Mutating a nanobody against a HicB family antitoxin

A loop proline, with a glutamate and a tyrosine following it, marks the site where a nanobody is modelled on its target, a type II toxin-antitoxin system HicB family antitoxin from Sutterellaceae. Nothing here was measured: every structure and outcome is a computed prediction.

Target sequence: MFYGVKLTQTESGFELSCKDMPEYVSEFATEQEARDAIGEFLPGLMIKAYRRKRLAIPLPSPVQEGELQVHIPVKAQAKILFWNFMAAKNYRVADVARILGCSHVMAGRLVDMSKDLASVDAIESALRKLGGSFDLTINQ

Starting nanobody: EVQLVESGGGLVQTGDSLRLSCAASGSLSSFPVMAWFRQAPGKQRELVARVTRHGSTLYADFAKVRFTISRDTAKQTVYLQMSSLRPEDTAVYYCAVFYKEDSYWGQGTQVTVSS

Folding the sequences together gives this model.
């Protein structure tokens, strides 16, 4: 999974943006500050602008020429997709815990993007019990 | 603490033009992003266009040809020039402004395009 992130020089500094989350930009005084922030830009938006507001996280459109390719690791991708499944069903973590018969803490780990405490296998197993599934494909 | 005042909506005929405007006021002196969204009956709210404080624009595919977003930085006002209006453009149009992860929304203005 890859998002396109645009680094733009402005009259007063530099700006990071993503066309898949177009409402949000981050502004920086220097190019180095903007480049240092690339790794936290999308995870910060996903948590603060979407998950905390109980919104589905926008999935990426194709990366365009002139954009930086930002890779989302497979486990983070699984958590994003699991969250979006929950949002589509209007499920909270408590609902997931009840349906799976597990603690609220264990259910929370399935979607927690701040801590890496759930395996991909655990996320997939939980999703199947909720009526969903993952497909994996190899791009060559 | 942020107030948005929308104007320019109404009933028009297919092929007409309309200009929406929205003035932002309150405790914030500038907004990184100002935007227009729309919501048709029975549909989800969707982005029409957004403009950054430095003039960078982004349009939804349906808006790229027929709509133009602009802003007046001195007035903290955002505009949407809509041309060649079609019945499918009928919706409530919302002004929105964005600061960090926060959003502020107007009450919406109805645009109705009759055939």
């Amino acid at each position: 999974m890859f998002y396109g992130v645009k680094l733009t020089q402005t009259e007063s500094g530099f700006e990071l943006s993503c066309k898949d989350m177009p409402e949000y930009v981050s502004e920086f005084a220097t190019e180095q500050e903007a480049r240092d922030a690339i790794g936290e830009f999308l995870p910060g938006l996903m948590i603060k602008a979407y998950r905390r507001k109980r919104l589905a996280i926008p999935l990426p459109s194709p990366v365009q020429e002139g954009e930086l390719q930002v890779h989302i690791p497979v486990k983070a991708q699984a958590k994003i997709l699991f969250w979006n499944f929950m949002a589509a069903k209007n499920y909270r973590v408590a609902d997931v815990a009840r349906i799976l018969g597990c603690s609220h803490v264990m259910a929370g780990r399935l979607v927690d993007m701040s801590k890496d405490l759930a395996s991909v296998d655990a996320i997939e197993s939980a999703l199947r019990k909720l009526g969903g599934s993952f497909d994996l494909t190899i791009n060559q | 603490e942020v107030q948005l005042v929308e104007s320019g909506g109404g009933l028009v005929q297919t092929g007409d033009s309309l200009r929406l405007s929205c003035a932002a006021s309150g405790s914030l002196s500038s907004f990184p992003v100002m935007a227009w969204f729309r919501q048709a009956p029975g549909k989800q709210r969707e982005l029409v266009a957004r403009v950054t404080r430095h003039g960078s624009t982004l349009y939804a595919d349906f808006a790229k040809v027929r709509f133009t977003i602009s802003r007046d930085t001195a007035k903290q006002t955002v505009y949407l020039q809509m041309s060649s209006l079609r019945p499918e453009d009928t919706a409530v149009y919302y002004c929105a402004v964005f600061y960090k992860e926060d959003s502020y929304w107007g009450q919406g203005t109805q645009v109705t395009v009759s055939s």

Residues are numbered sequentially along each chain, without an antibody scheme. That proline, target Pro22, lies against binder Leu47, Arg50 and Leu58, while target Glu23 meets binder Val33, Phe37 and Phe98. Each round mutates the best design so far, called the incumbent.

Round 1 tries V33R/L58M. Binder Val33, in CDR1, rests on target Glu23 and Val25, and Leu58, in CDR2, on target Lys19 and Pro22. Predicted association is heavily disfavored relative to the incumbent, which stays. No reliable pose emerges. Arginine may be too long for valine's place, but either mutation could be responsible.

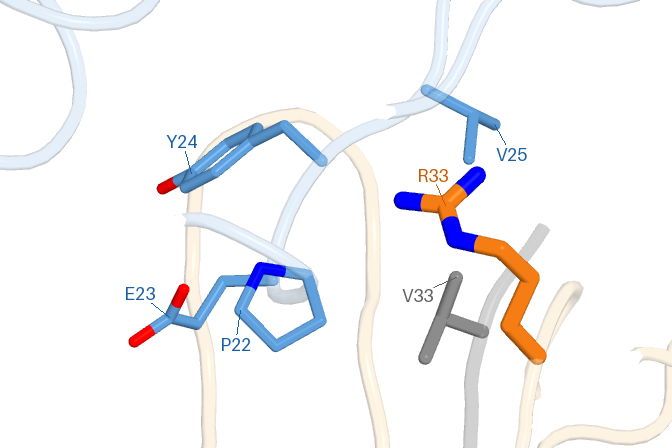
V33R beside target Pro22, Glu23, Tyr24 and Val25, with the old side chain gray, the new one orange and target residues blue. These views use one predicted model apiece and draw its polar contacts as dashes; the description keeps to bonds found in a majority of the models.

Round 2 tests R53K in CDR2, where binder Arg53 forms a salt bridge with target Glu27. The computed verdict is a loss. Lysine keeps the bridge, so charge alone seems insufficient; arginine's broad guanidinium group may pair better with the carboxylate.

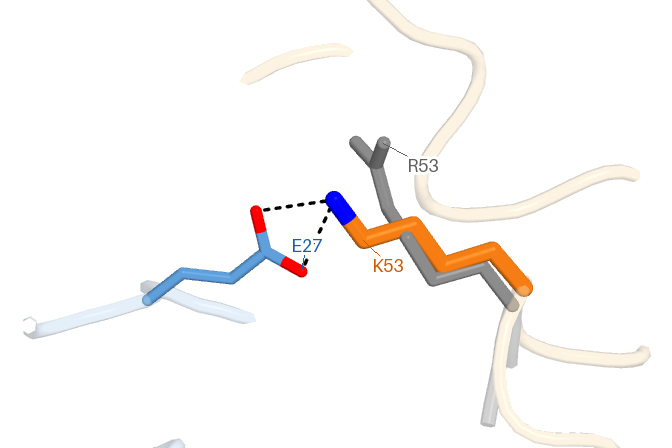
R53K beside target Glu27.

Round 3 replaces the same bridging arginine through R53N. This variant is predicted to engage the target less strongly than the incumbent. Asparagine only grazes target Glu27, probably because it lacks both reach and charge. The binder keeps Arg53.

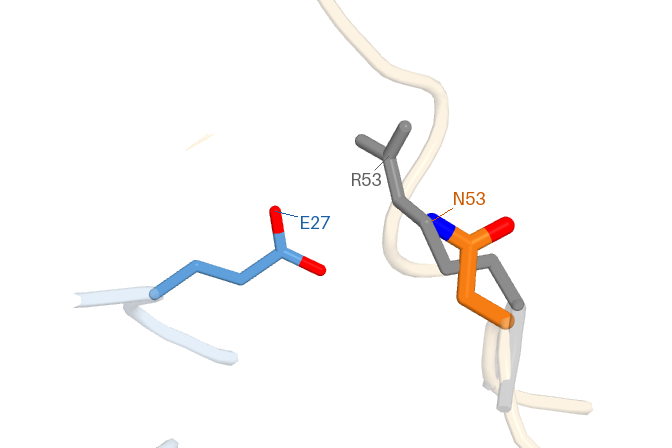
R53N beside target Glu27.

Round 4 brings S56T/E101Y. Binder Ser56, in CDR2, has no consistent contact, while Glu101, in CDR3, lies against target Lys48 and makes a backbone hydrogen bond to target Lys53. We would expect stronger binding, and the variant becomes the incumbent.

Binder Tyr101 keeps the backbone bond and spreads over target Tyr24 and the helical Leu45, Lys48 and Ala49, a surface whose nonpolar parts plausibly suit a ring. Binder Thr56 and Thr52 now hydrogen-bond to target Glu15, and binder His54 to target Glu27. This round alone cannot divide the credit.

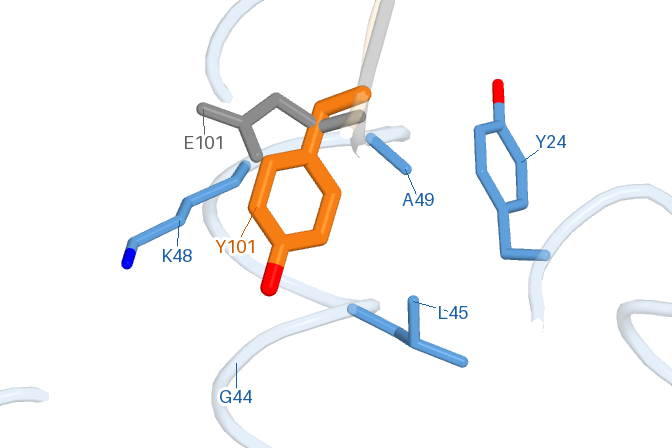
E101Y among target Tyr24, Gly44, Leu45, Lys48 and Ala49.

Round 5 tries K100V/D102G in CDR3, where binder Lys100 brushes target Tyr24 and binder Asp102 brushes target Lys53. The variant likely ranks far below the incumbent in predicted binding and is dropped. It cannot be placed with confidence. Such faint contacts do not explain this, though the loop carrying binder Tyr101 may change shape.

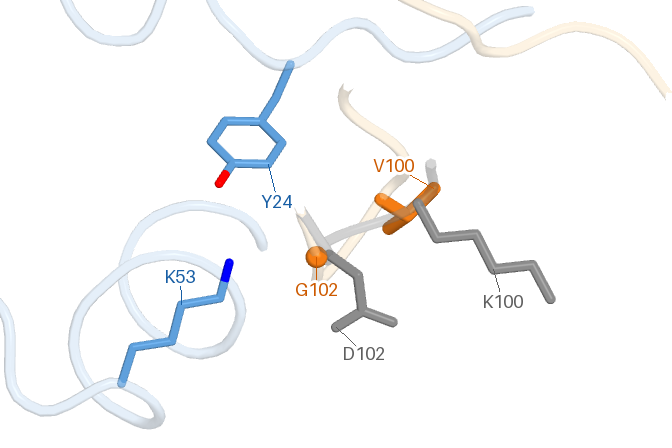
K100V/D102G laid onto the earlier design's pose, near target Tyr24 and Lys53.

Round 6 tests Y101E, removing the binder's ring from target Tyr24, Leu45, Lys48 and Ala49. In the model, this reversal seems highly unfavorable to binding, and no dependable pose remains. Since binder Thr56 is still present, the comparison shows that the incumbent relies on its tyrosine, probably for nonpolar packing. Tyr101 stays.

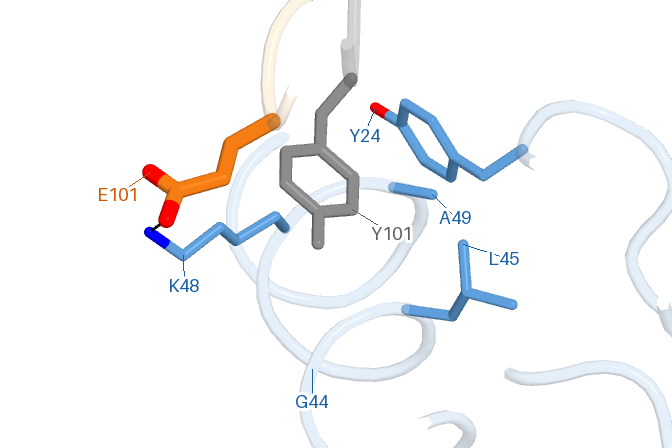
Y101E among target Tyr24, Gly44, Leu45, Lys48 and Ala49.

Round 7 introduces P32N in CDR1, where binder Pro32 skims target Val25 and Glu27. Predicted association is on par with the incumbent, which is retained. The asparagine hydrogen-bonds to target Glu27, perhaps gaining only about what it costs to displace water.

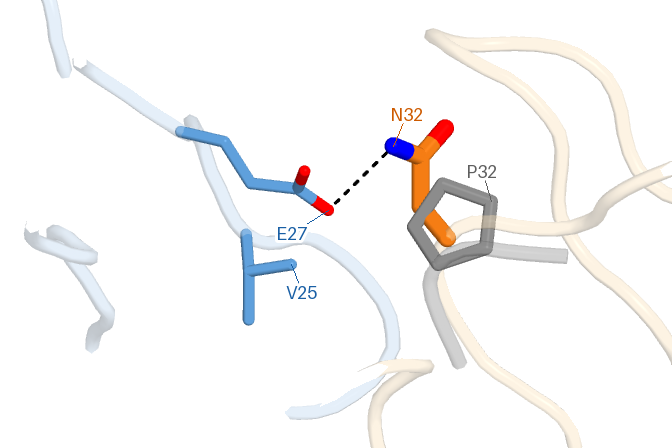
P32N beside target Val25 and Glu27.

Round 8 tries D102N, changing the binder aspartate that lightly touches target Lys53. The computed verdict is neutral, and the mutation is not kept. Asparagine makes only glancing contact with target Tyr24 and Lys53, suggesting that the negative charge contributes little.

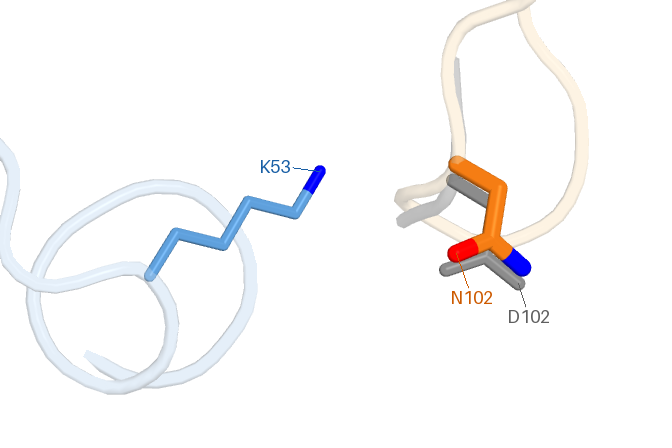
D102N near target Lys53.

Round 9 tests T52L in CDR2, where binder Thr52 sits against target Glu15 and hydrogen-bonds to it. The variant is modelled as engaging less strongly and is set aside. Leucine leans on target Val25 instead, and the bonds from binder His54 to target Glu27 and binder Thr56 to target Glu15 also disappear. A small hydroxyl side chain may help organize this polar network.

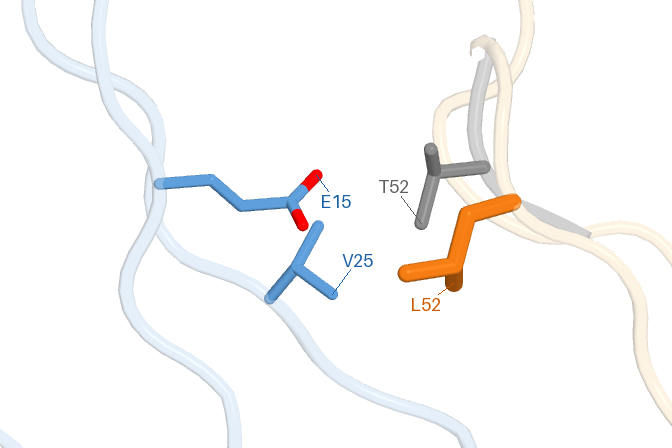
T52L beside target Glu15 and Val25.

Round 10 brings R50M/H54N in CDR2. Binder Arg50 lies on target Pro22 and hydrogen-bonds to its backbone; binder His54 touches target Thr10 and Glu15 and bonds to Glu27. We would expect far weaker binding, so the incumbent stands. The pose is uncertain. Methionine cannot donate arginine's hydrogen bond, but losing histidine may matter too.

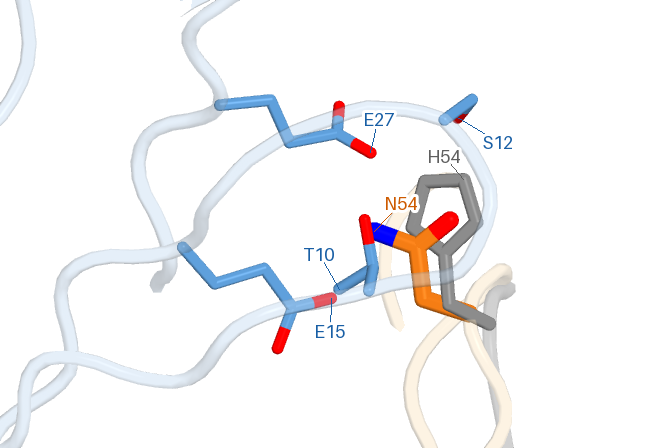
H54N laid onto the earlier design's pose, near target Thr10, Ser12, Glu15 and Glu27.

Round 11 tries P32N/T52S, changing the binder proline near target Val25 and Glu27 and the threonine bonded to target Glu15. The variant likely ranks above the incumbent in predicted binding and replaces it. Binder Asn32 hydrogen-bonds to target Glu27, while Ser52 keeps the bond to target Glu15 and touches Val25. Binder His54 and Thr56 gain packing against target Glu27 and Glu15, respectively. Because P32N alone is neutral, the smaller serine appears to make the difference, by itself or together with the asparagine.

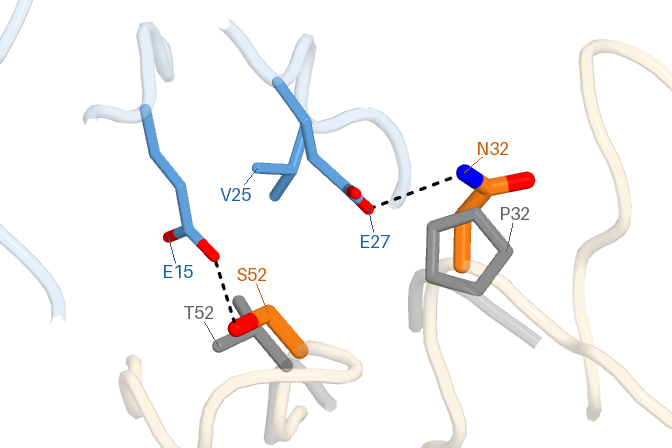
P32N/T52S beside target Glu15, Val25 and Glu27.

Round 12 tests S103G in CDR3, where binder Ser103 has no lasting target contact. The mutation seems favorable to modelled binding and is carried forward. Glycine scarcely reaches target Lys53, so contacts do not explain the gain; its backbone freedom may let the loop settle.

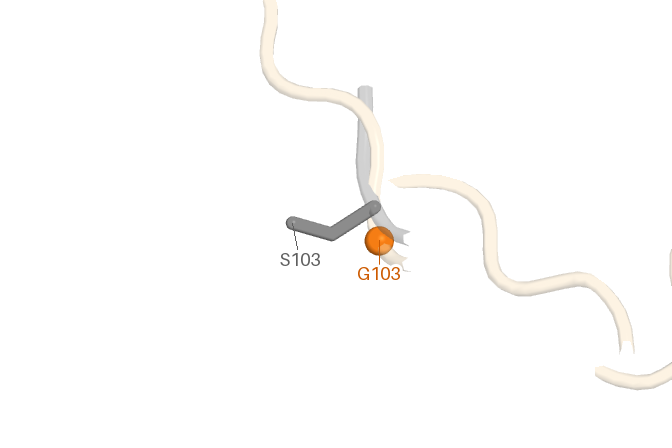
S103G, with no target residue close enough to be drawn.

Round 13 introduces Y101M. Binder Tyr101 now rests on target Leu45, Lys48 and Ala49, with its backbone bond to Lys53. Predicted association is strongly disfavored relative to the incumbent, which stays. Methionine keeps that bond and touches target Tyr24, Leu45 and Lys48, but misses Ala49. A flexible nonpolar chain apparently cannot stand in for the flat ring.

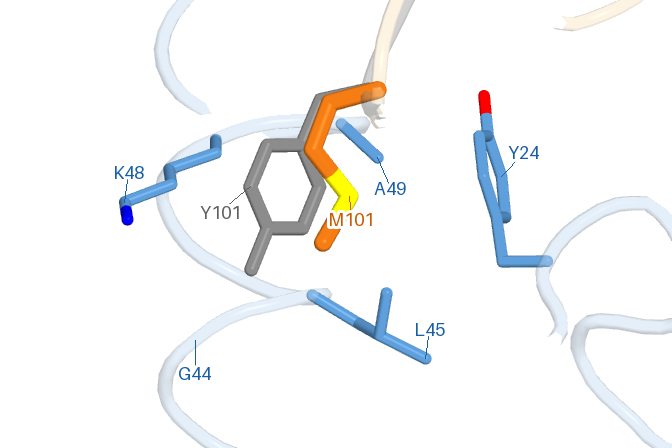
Y101M among target Tyr24, Gly44, Leu45, Lys48 and Ala49.

Round 14 tries R50K/D102E, preserving both charges. Binder Arg50 bonds to the backbone of target Pro22, and binder Asp102 grazes target Lys53. The computed verdict is a large loss, and the pair is discarded. No trustworthy pose results. Lysine may miss arginine's bonding geometry, although its effect is not isolated.

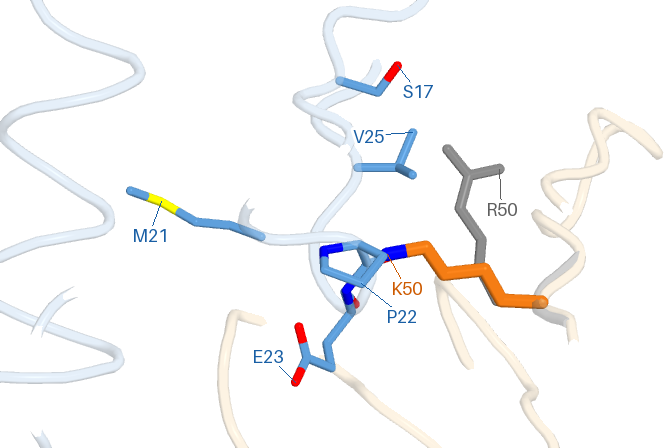
R50K laid onto the earlier design's pose, near target Ser17, Met21, Pro22, Glu23 and Val25.

Round 15 tests L58P/D102R. Binder Leu58 lies against target Lys19 and Pro22, and binder Asp102 brushes target Lys53. The variant is predicted to engage far less strongly, leaving the incumbent in place. Its placement is unresolved. Proline could distort the binder's backbone, arginine could repel target Lys53, or both.

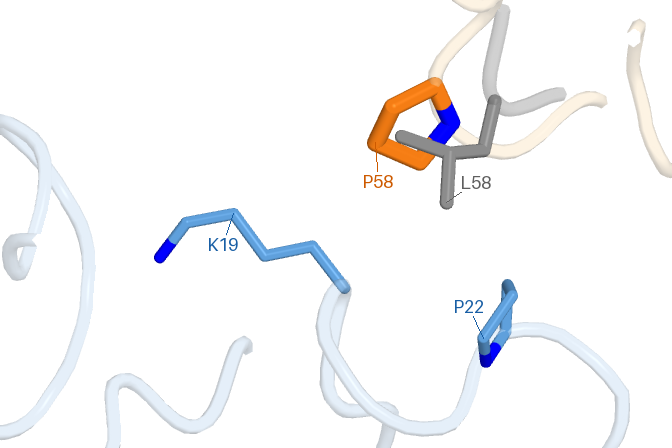
L58P laid onto the earlier design's pose, near target Lys19 and Pro22.

The best design is the round 12 incumbent, carrying P32N/T52S/S56T/E101Y/S103G. It ranks far above the start in predicted binding, and its interface is modelled with confidence.

Final nanobody: EVQLVESGGGLVQTGDSLRLSCAASGSLSSFNVMAWFRQAPGKQRELVARVSRHGTTLYADFAKVRFTISRDTAKQTVYLQMSSLRPEDTAVYYCAVFYKYDGYWGQGTQVTVSS

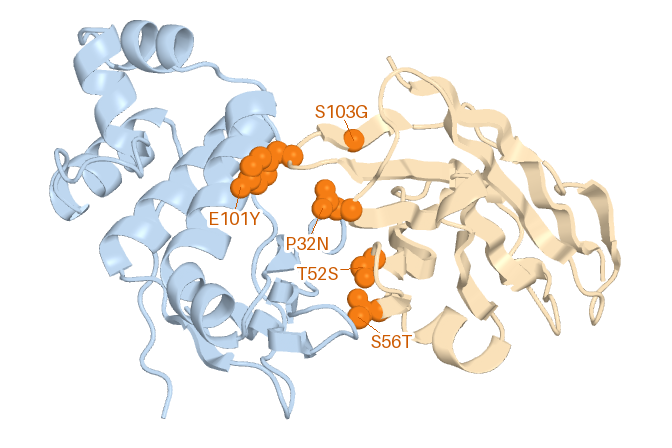
The final complex, with the target pale blue, the binder pale orange and side chains that differ from the start as orange spheres.

Against this target, the predictions favor tyrosine at binder position 101, covering target Leu45, Lys48 and Ala49, with glycine nearby at binder position 103. They also favor hydrogen-bond donors facing the target's acidic strands: small hydroxyl side chains at 52 and 56 for target Glu15, and arginine at 53, accompanied by Asn32 and His54, for target Glu27.

Around target Pro22 and Glu23, the favored design retains binder Val33, Arg50 and Leu58, changed only in paired mutations, and the untested Phe37, Leu47 and Phe98. The predictions argue against glutamate or methionine at binder position 101, bulky leucine at 52, and lysine or asparagine at 53. They also suggest caution in changing positions 100 and 102 together, however slight their contacts look.